Q: The target is a bacterial phasin family protein: MATPNPSEAELAFNNEVLECASYYQISSSAIANMNAPQMQAVGDRLLNSSKQAVSLAQQYQSKEDVESKLSEIKEKQLASLPNSKSLGSLMGKYKVSCKTLLAAPQKRLDYWIMATM

The starting antibody Fv, with heavy (HC) and light (LC) chains each numbered sequentially, is: VH: QVQLQQSGPRLVRPSQTLSLTCAISGDSVTSKNVLWSWIRQSPSRGLEWLGRTYYNSRWNNDYAVSVKSRITVNPDTSRNQFTLQLNSVTPEDTALYYCARLGPVSEGETSSALNYWGQGTLVTVSS VL: QSALTQPASVSGSPGQSITISCTGTSSYLDDDGDVNWYQQHPDKAPKVLLYENNKRPSGVSSRFSGSKSGNTASLTISGLQAEDQADYHCSSLEDFGETVFGGGTKLTVL

In silico complex, binder last:
Amino acid sequence: MATPNPSEAELAFNNEVLECASYYQISSSAIANMNAPQMQAVGDRLLNSSKQAVSLAQQYQSKEDVESKLSEIKEKQLASLPNSKSLGSLMGKYKVSCKTLLAAPQKRLDYWIMATM
Amino acid sequence: QVQLQQSGPRLVRPSQTLSLTCAISGDSVTSKNVLWSWIRQSPSRGLEWLGRTYYNSRWNNDYAVSVKSRITVNPDTSRNQFTLQLNSVTPEDTALYYCARLGPVSEGETSSALNYWGQGTLVTVSS
Amino acid sequence: QSALTQPASVSGSPGQSITISCTGTSSYLDDDGDVNWYQQHPDKAPKVLLYENNKRPSGVSSRFSGSKSGNTASLTISGLQAEDQADYHCSSLEDFGETVFGGGTKLTVL
Repeated sequence: MATPNPSEAELAFNNEVLECASYYQISSSAIANMNAPQMQAVGDRLLNSSKQAVSLAQQYQSKEDVESKLSEIKEKQLASLPNSKSLGSLMGKYKVSCKTLLAAPQKRLDYWIMATM
Repeated sequence: QVQLQQSGPRLVRPSQTLSLTCAISGDSVTSKNVLWSWIRQSPSRGLEWLGRTYYNSRWNNDYAVSVKSRITVNPDTSRNQFTLQLNSVTPEDTALYYCARLGPVSEGETSSALNYWGQGTLVTVSS
Repeated sequence: QSALTQPASVSGSPGQSITISCTGTSSYLDDDGDVNWYQQHPDKAPKVLLYENNKRPSGVSSRFSGSKSGNTASLTISGLQAEDQADYHCSSLEDFGETVFGGGTKLTVL
């Protein structure tokens, strides 16, 4: 199936969605690496949120483009981090905004529609 | 059955290193499902998590941002214990220090809690 | 300034019920996060009272109950007794596994 030609607003929206997917993949992976069963509920929740973000982004871009962009964003987020200190800075930047975005994605897309007019 | 016994100096001068030890009985510092933690308590700040050590394929550490530049937590497998070192202390580091085990509340559970604590060590930082 | 906000003190008379709140802000506690509660008597280490918002470890009285709605957790103590006079702390695990605590609540039993 051919990928639609997304609007400027949809591309800006999807960039934020994929930044969230990357945040959730990094955080869920960090939890998994602790190999601590008491952390599993936190890790599962974060992984599920990653899947929700990826699925949302695929409404506007092809699976191939989403995977490519997500990999690029993850590399950028990881490269910007010093050690464990930077993991906290990702949480400060993304935890609340990504929860808000996934809870009401159309509201955020509407913001971008207005912002790109 | 798990017990944590703390030891270390109670008076430390400013700019020196605070060092505390937590000896473990009834469990192993190498247990894979457990995070070994240091927490301190002061009247002005309440309980404050400082950091942890844990074994997953290798020894790993996580440290609170507020102390990350000055803290080290190390396991000692031969003595079944773990230590806290906090460098360059100031009077603001005066507190009651606890070691604690973050692990399953009961066998088979996946929930996390600080379910075993040491007895506490009041460390005063003053000239 | 604690990551989780608790009232500094609460009081009640024997036999009454009291509730202690624990509210997260911003990055520290959301509607998906779980809260643990710890009881601390004077000169003693904290002891696990509740975990996963409302679960009681073996040996903890059913007079202690918990709930969570949105970013606020509540500890309720029913049938208040003199030995309940203690400090109470809430705690949560964050997305990277850091432990955060509330500022603590001193319960006085009058």

A: All structures here are predicted, and the outcomes are computed from them, not measured.

Q: HC N56 rests on target N35, and LC D30 salt-bridges target K99. Is binding lost with HC N56F and LC D30G?

A: Yes, predicted binding declines, so the starting design remains the template. No reliable pose emerges, and either lost polar side chain could be responsible.

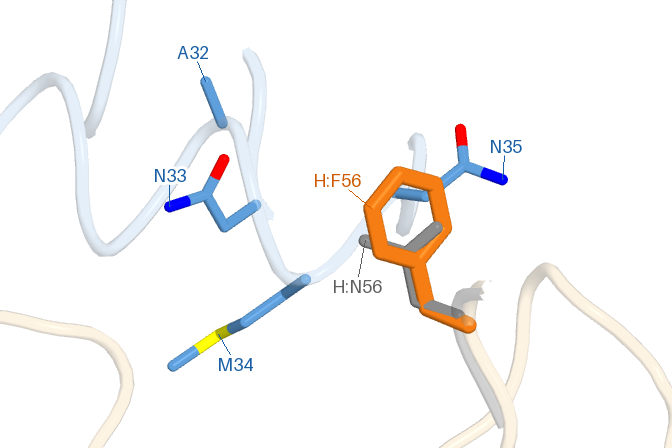
HC N56F overlaid on the earlier pose near target M34 and N35, with the old side chain gray, the new orange and the target blue. Here and below, any dashes link polar atoms that lie close in one sampled model; the text goes by what most predictions agree on, which may be fewer bonds.

Q: HC V105 has no stable contact, and LC S26 grazes target V96. Would HC V105M with LC S26V make a poorer binder?

A: No, a better one in the prediction, and it becomes the template. HC M105 makes no lasting contact and LC V26 only brushes target K95 and V96, leaving the gain unexplained.

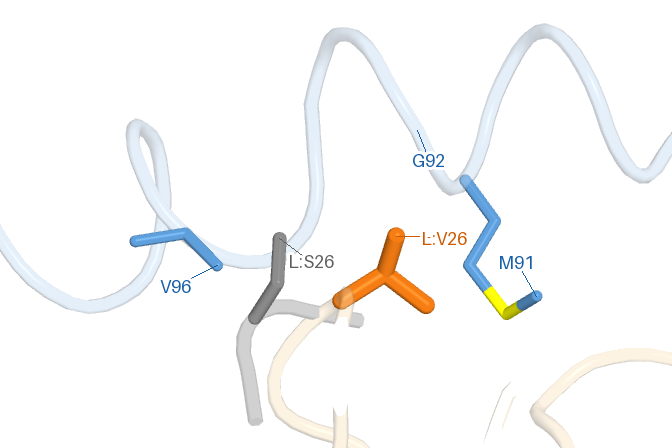
LC S26V near target M91 and V96.

Q: HC T110 lacks a steady partner, while HC S112 lies against target Q38. Are HC T110Y and S112L harmful or helpful?

A: Harmful, as modelled. HC Y110 reaches target Q40, A41 and D44, and HC L112 meets target P37 and Q38. But the pose shifts, breaking hydrogen bonds to target Q38 and M34 and a salt bridge to K99, which may outweigh the added packing.

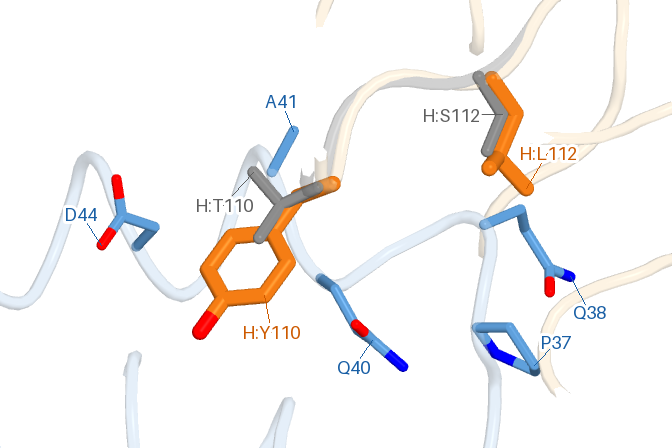
HC T110Y and S112L near target P37, Q38 and D44, with the old binder overlaid on the new pose.

Q: HC N60 skims target M34 and N35, and HC L102 skims target Q38. Would HC N60Q and L102Q, together with T110Y and S112L, make the template worse or better?

A: Far worse, by prediction. There is no dependable pose to show why.

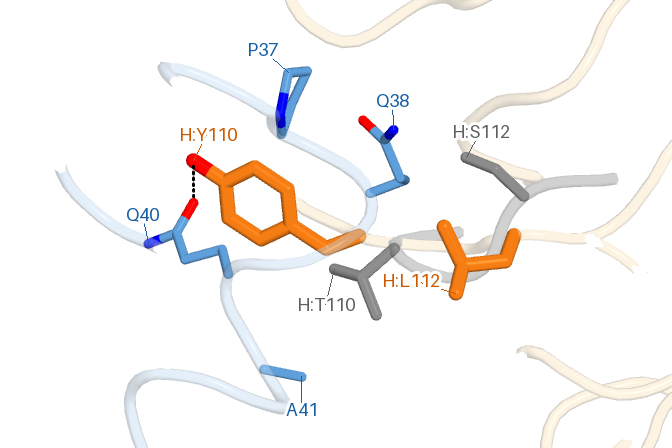
HC T110Y and S112L near target P37, Q38 and Q40.

Q: LC G97 lightly touches target I31, M34 and M39, and HC N60 and LC V26 are also marginal contacts. Is binding lost with HC N60Q plus LC V26S and G97P?

A: Yes, predicted binding falls sharply, with no trustworthy pose. Proline may distort LC CDR3, though its effect is not isolated.

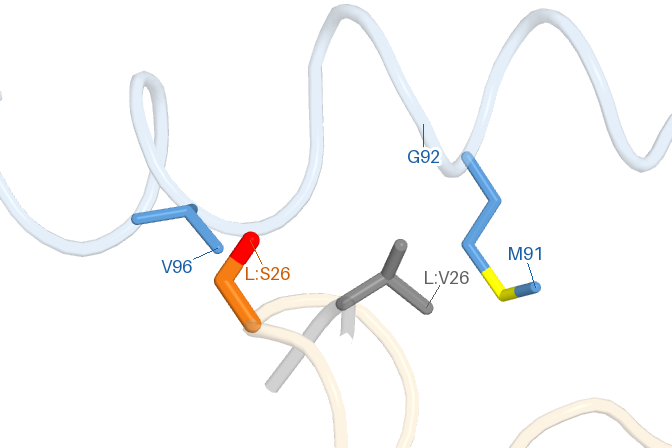
LC V26S overlaid on the earlier pose near target M91 and V96.

Q: LC S27, Y28 and D31 graze the target's M91, K95 and K99 patch, and LC E94 rests on target M91. Would LC S27Y, Y28D, D31L and E94D make a poorer binder?

A: No, a better one is predicted, and all four enter the template. LC Y27 lies against target M91 and K95, and LC D28 against target K99, while LC L31 and D94 keep their predecessors' contacts. Closer packing may offset LC D32 losing its salt bridge to target K99.

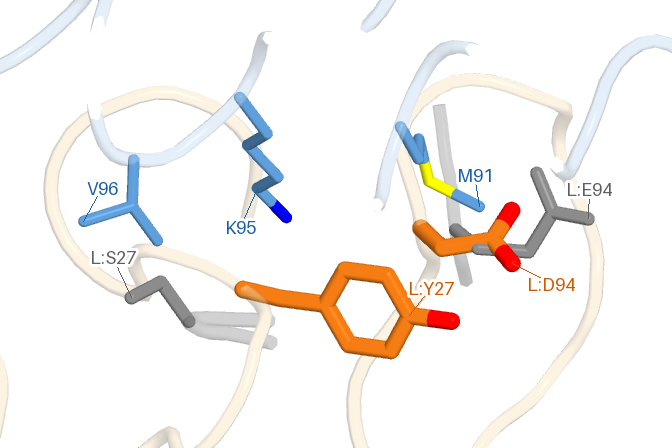
LC S27Y and E94D near target M91 and K95.

Q: HC L35 packs against target Q38, and LC Y27 against target M91 and K95. Are HC L35V and LC Y27S harmful or helpful?

A: Very harmful, as computed. The shorter HC V35 hardly reaches target Q38, HC N33 loses its hydrogen bond there, and LC S27 disengages. Loosening two patches at once is a plausible cause.

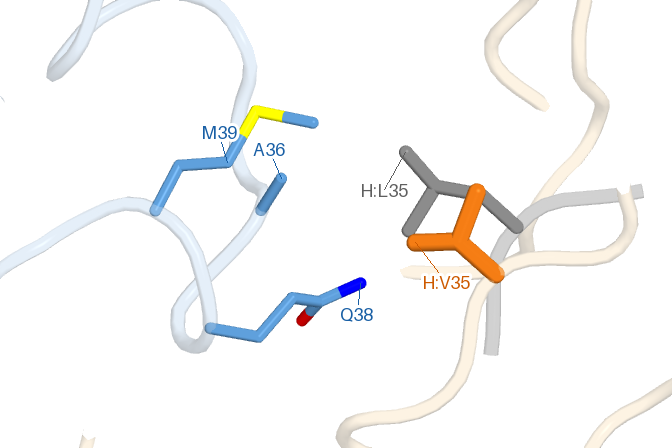
HC L35V near target Q38 and M39.

Q: LC D95 hydrogen-bonds to target Y23, salt-bridges target K95 and lies against target L46 and M91. LC L31 grazes target K99, and LC G97 skims target I31, M34 and M39. Would LC L31W, D95G and G97Y make binding worse or better?

A: Far worse, in the prediction, and no reliable pose emerges. Glycine cannot supply LC D95's side-chain bonds, and the new aromatic rings may crowd the interface, but these effects cannot be separated.

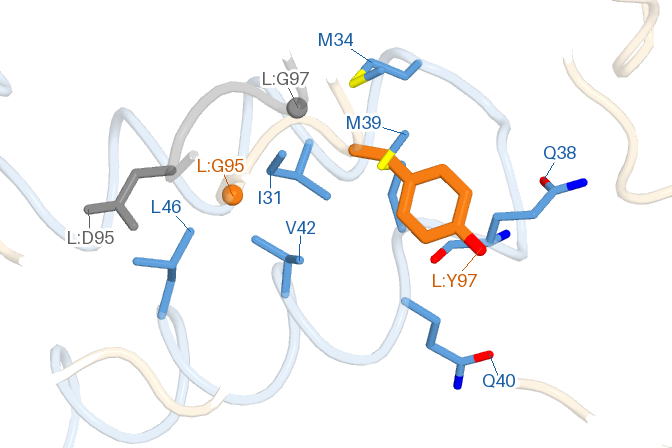
LC D95G and G97Y overlaid on the earlier pose near target I31, M34, M39 and L46.

Q: HC N56 hydrogen-bonds to target N35's backbone, and LC G33 brushes target R45. Is binding lost with HC N56L and LC G33Q?

A: Yes, modelled binding declines greatly. HC L56 contacts target N35 and P37, and LC Q33 meets target V42. The binder shifts, however, and loses the HC N33 bond to target Q38 and LC L93 packing against target V42, perhaps because glutamine crowds that spot.

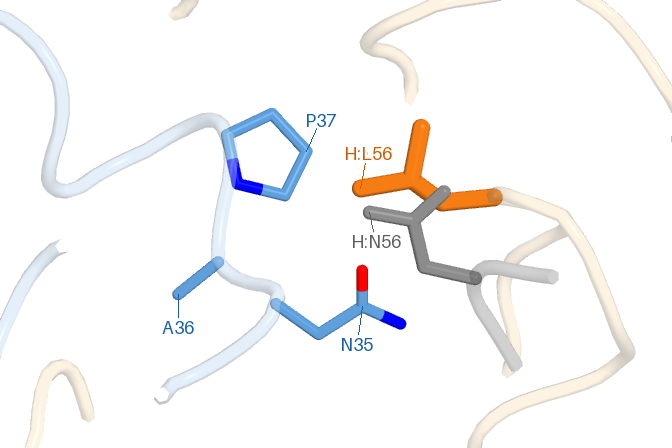
HC N56L near target N35 and P37.

Q: HC N33's backbone bonds to target Q38, LC Y27 covers target M91 and K95, and LC D94 touches target M91. Would HC N33I plus LC Y27S and D94E make a poorer binder?

A: No, a better one by prediction, making this variant the template. HC I33 keeps the backbone bond, LC S27 loses contact, and LC E94 salt-bridges target K95, probably through glutamate's longer reach. In the shifted pose, LC D32 pairs with target R45 and HC N56 bonds to target M34's backbone. No single substitution can be credited.

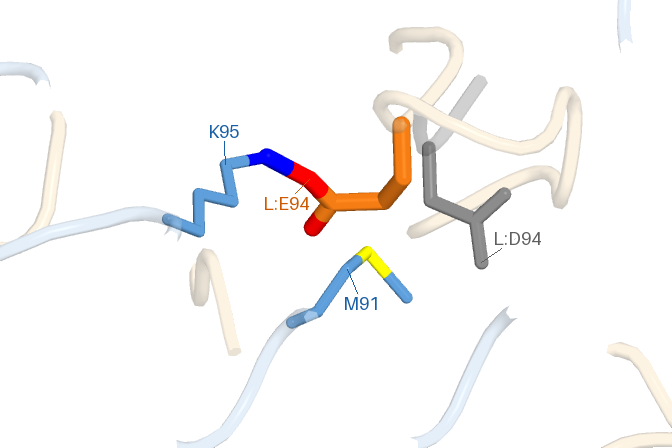
LC D94E near target M91 and K95.

Q: HC N56 holds target M34 and N35, LC L29 lies on target K99 and T100, and LC G97 skims target I31 and M39. Are HC N56I plus LC L29E and G97W harmful or helpful?

A: They are expected to be very harmful, with no dependable pose. Isoleucine cannot make side-chain hydrogen bonds and tryptophan may not fit, but the cause is uncertain.

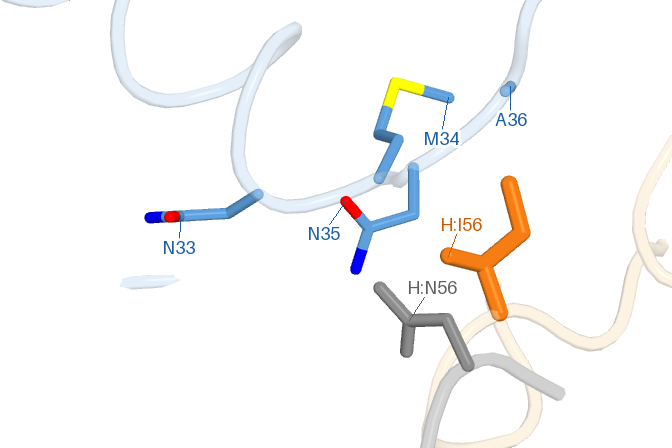
HC N56I near target M34 and N35.

Q: HC I33 bonds to target Q38, LC G33 grazes target R45, and LC E98 has no stable contact. Would HC I33N plus LC G33N and E98R make binding worse or better?

A: Much worse, by prediction. HC N33 meets target P37 instead, LC N33 scarcely touches the target, and LC R98 finds no partner. LC E94 loses its salt bridge to target K95, which may contribute.

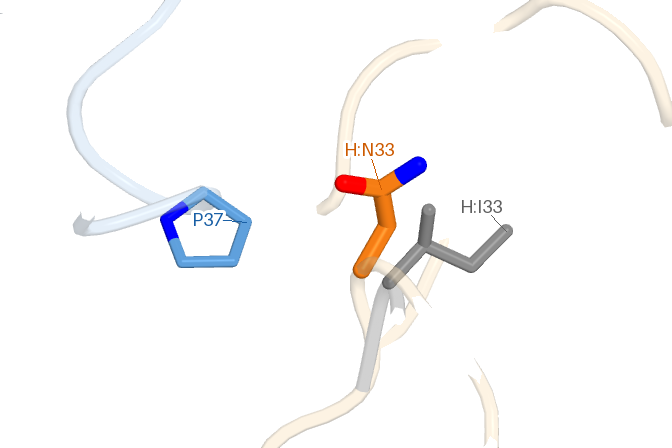
HC I33N near target P37, with the old binder overlaid on the new pose.

Q: HC K32 lacks steady contact, HC I33 and S112 engage target Q38, and LC E94 pairs with target K95. Is binding lost with HC K32R, I33D and S112N plus LC E94N?

A: Yes, modelled binding falls steeply. Contacts at those HC positions are unchanged, but neutral LC N94 trades the salt bridge for packing against target M91. That, and HC N56 losing its bond to target M34, may explain the drop.

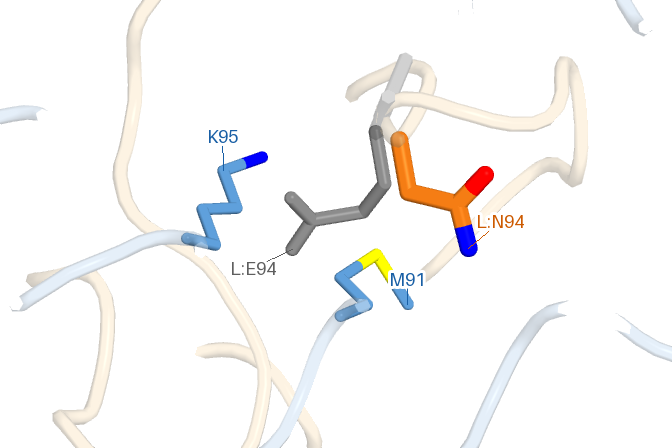
LC E94N near target M91 and K95.

Q: LC L31 and G33 brush target K99 and R45, while HC I33 and LC E94 hold target Q38 and K95. Would HC I33D plus LC L31D, G33D and E94D make a poorer binder?

A: Yes, a far poorer one, as computed. LC D33 and D30 gain salt bridges to target R45 and K99, but LC D94 makes none to target K95, and the shifted pose costs HC Y54 and N56 their hold on target M34. Extra charge pairs apparently cannot compensate.

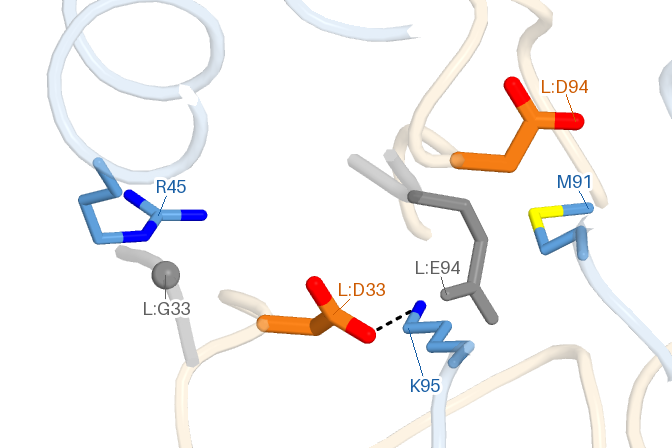
LC E94D and G33D near target R45, M91 and K95.

Q: Which variant ranks highest?

A: The one carrying HC N33I and V105M with LC S26V, Y28D and D31L, predicted to bind far better than the start: VH: QVQLQQSGPRLVRPSQTLSLTCAISGDSVTSKIVLWSWIRQSPSRGLEWLGRTYYNSRWNNDYAVSVKSRITVNPDTSRNQFTLQLNSVTPEDTALYYCARLGPMSEGETSSALNYWGQGTLVTVSS VL: QSALTQPASVSGSPGQSITISCTGTVSDLDLDGDVNWYQQHPDKAPKVLLYENNKRPSGVSSRFSGSKSGNTASLTISGLQAEDQADYHCSSLEDFGETVFGGGTKLTVL

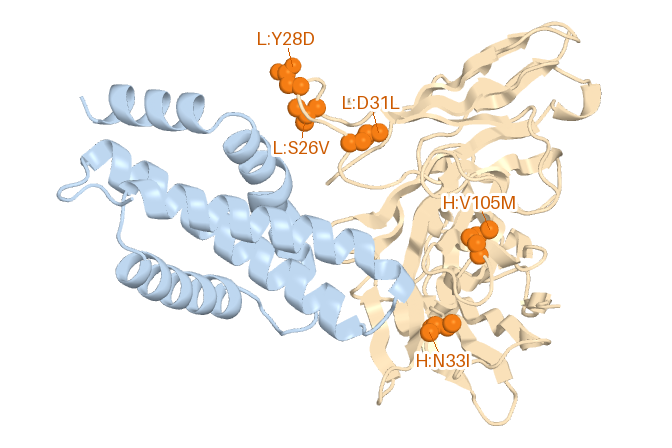
The final complex, with the target pale blue, the binder pale orange and side chains that differ from the start as orange spheres.

Q: What does this target want from a binder?

A: The predictions favor acidic LC D32, E94 and D95 facing the target's basic R45, K95 and K99. Hydrophobic LC F96 sits among target Y23, A30, L87 and M91, and LC L93 against target M39 and V42, though neither is varied here. Aromatic HC Y54 and polar N56 hold target M34 and N35, while HC I33's backbone and small HC S112 engage target Q38.

They disfavor hydrophobic replacements for HC N56, aspartate at HC 33, added bulk at HC 110 and 112, and replacing glycine at LC 33 or 97. Each warning rests on combined substitutions, but together they suggest that new contacts help little when established ones are displaced.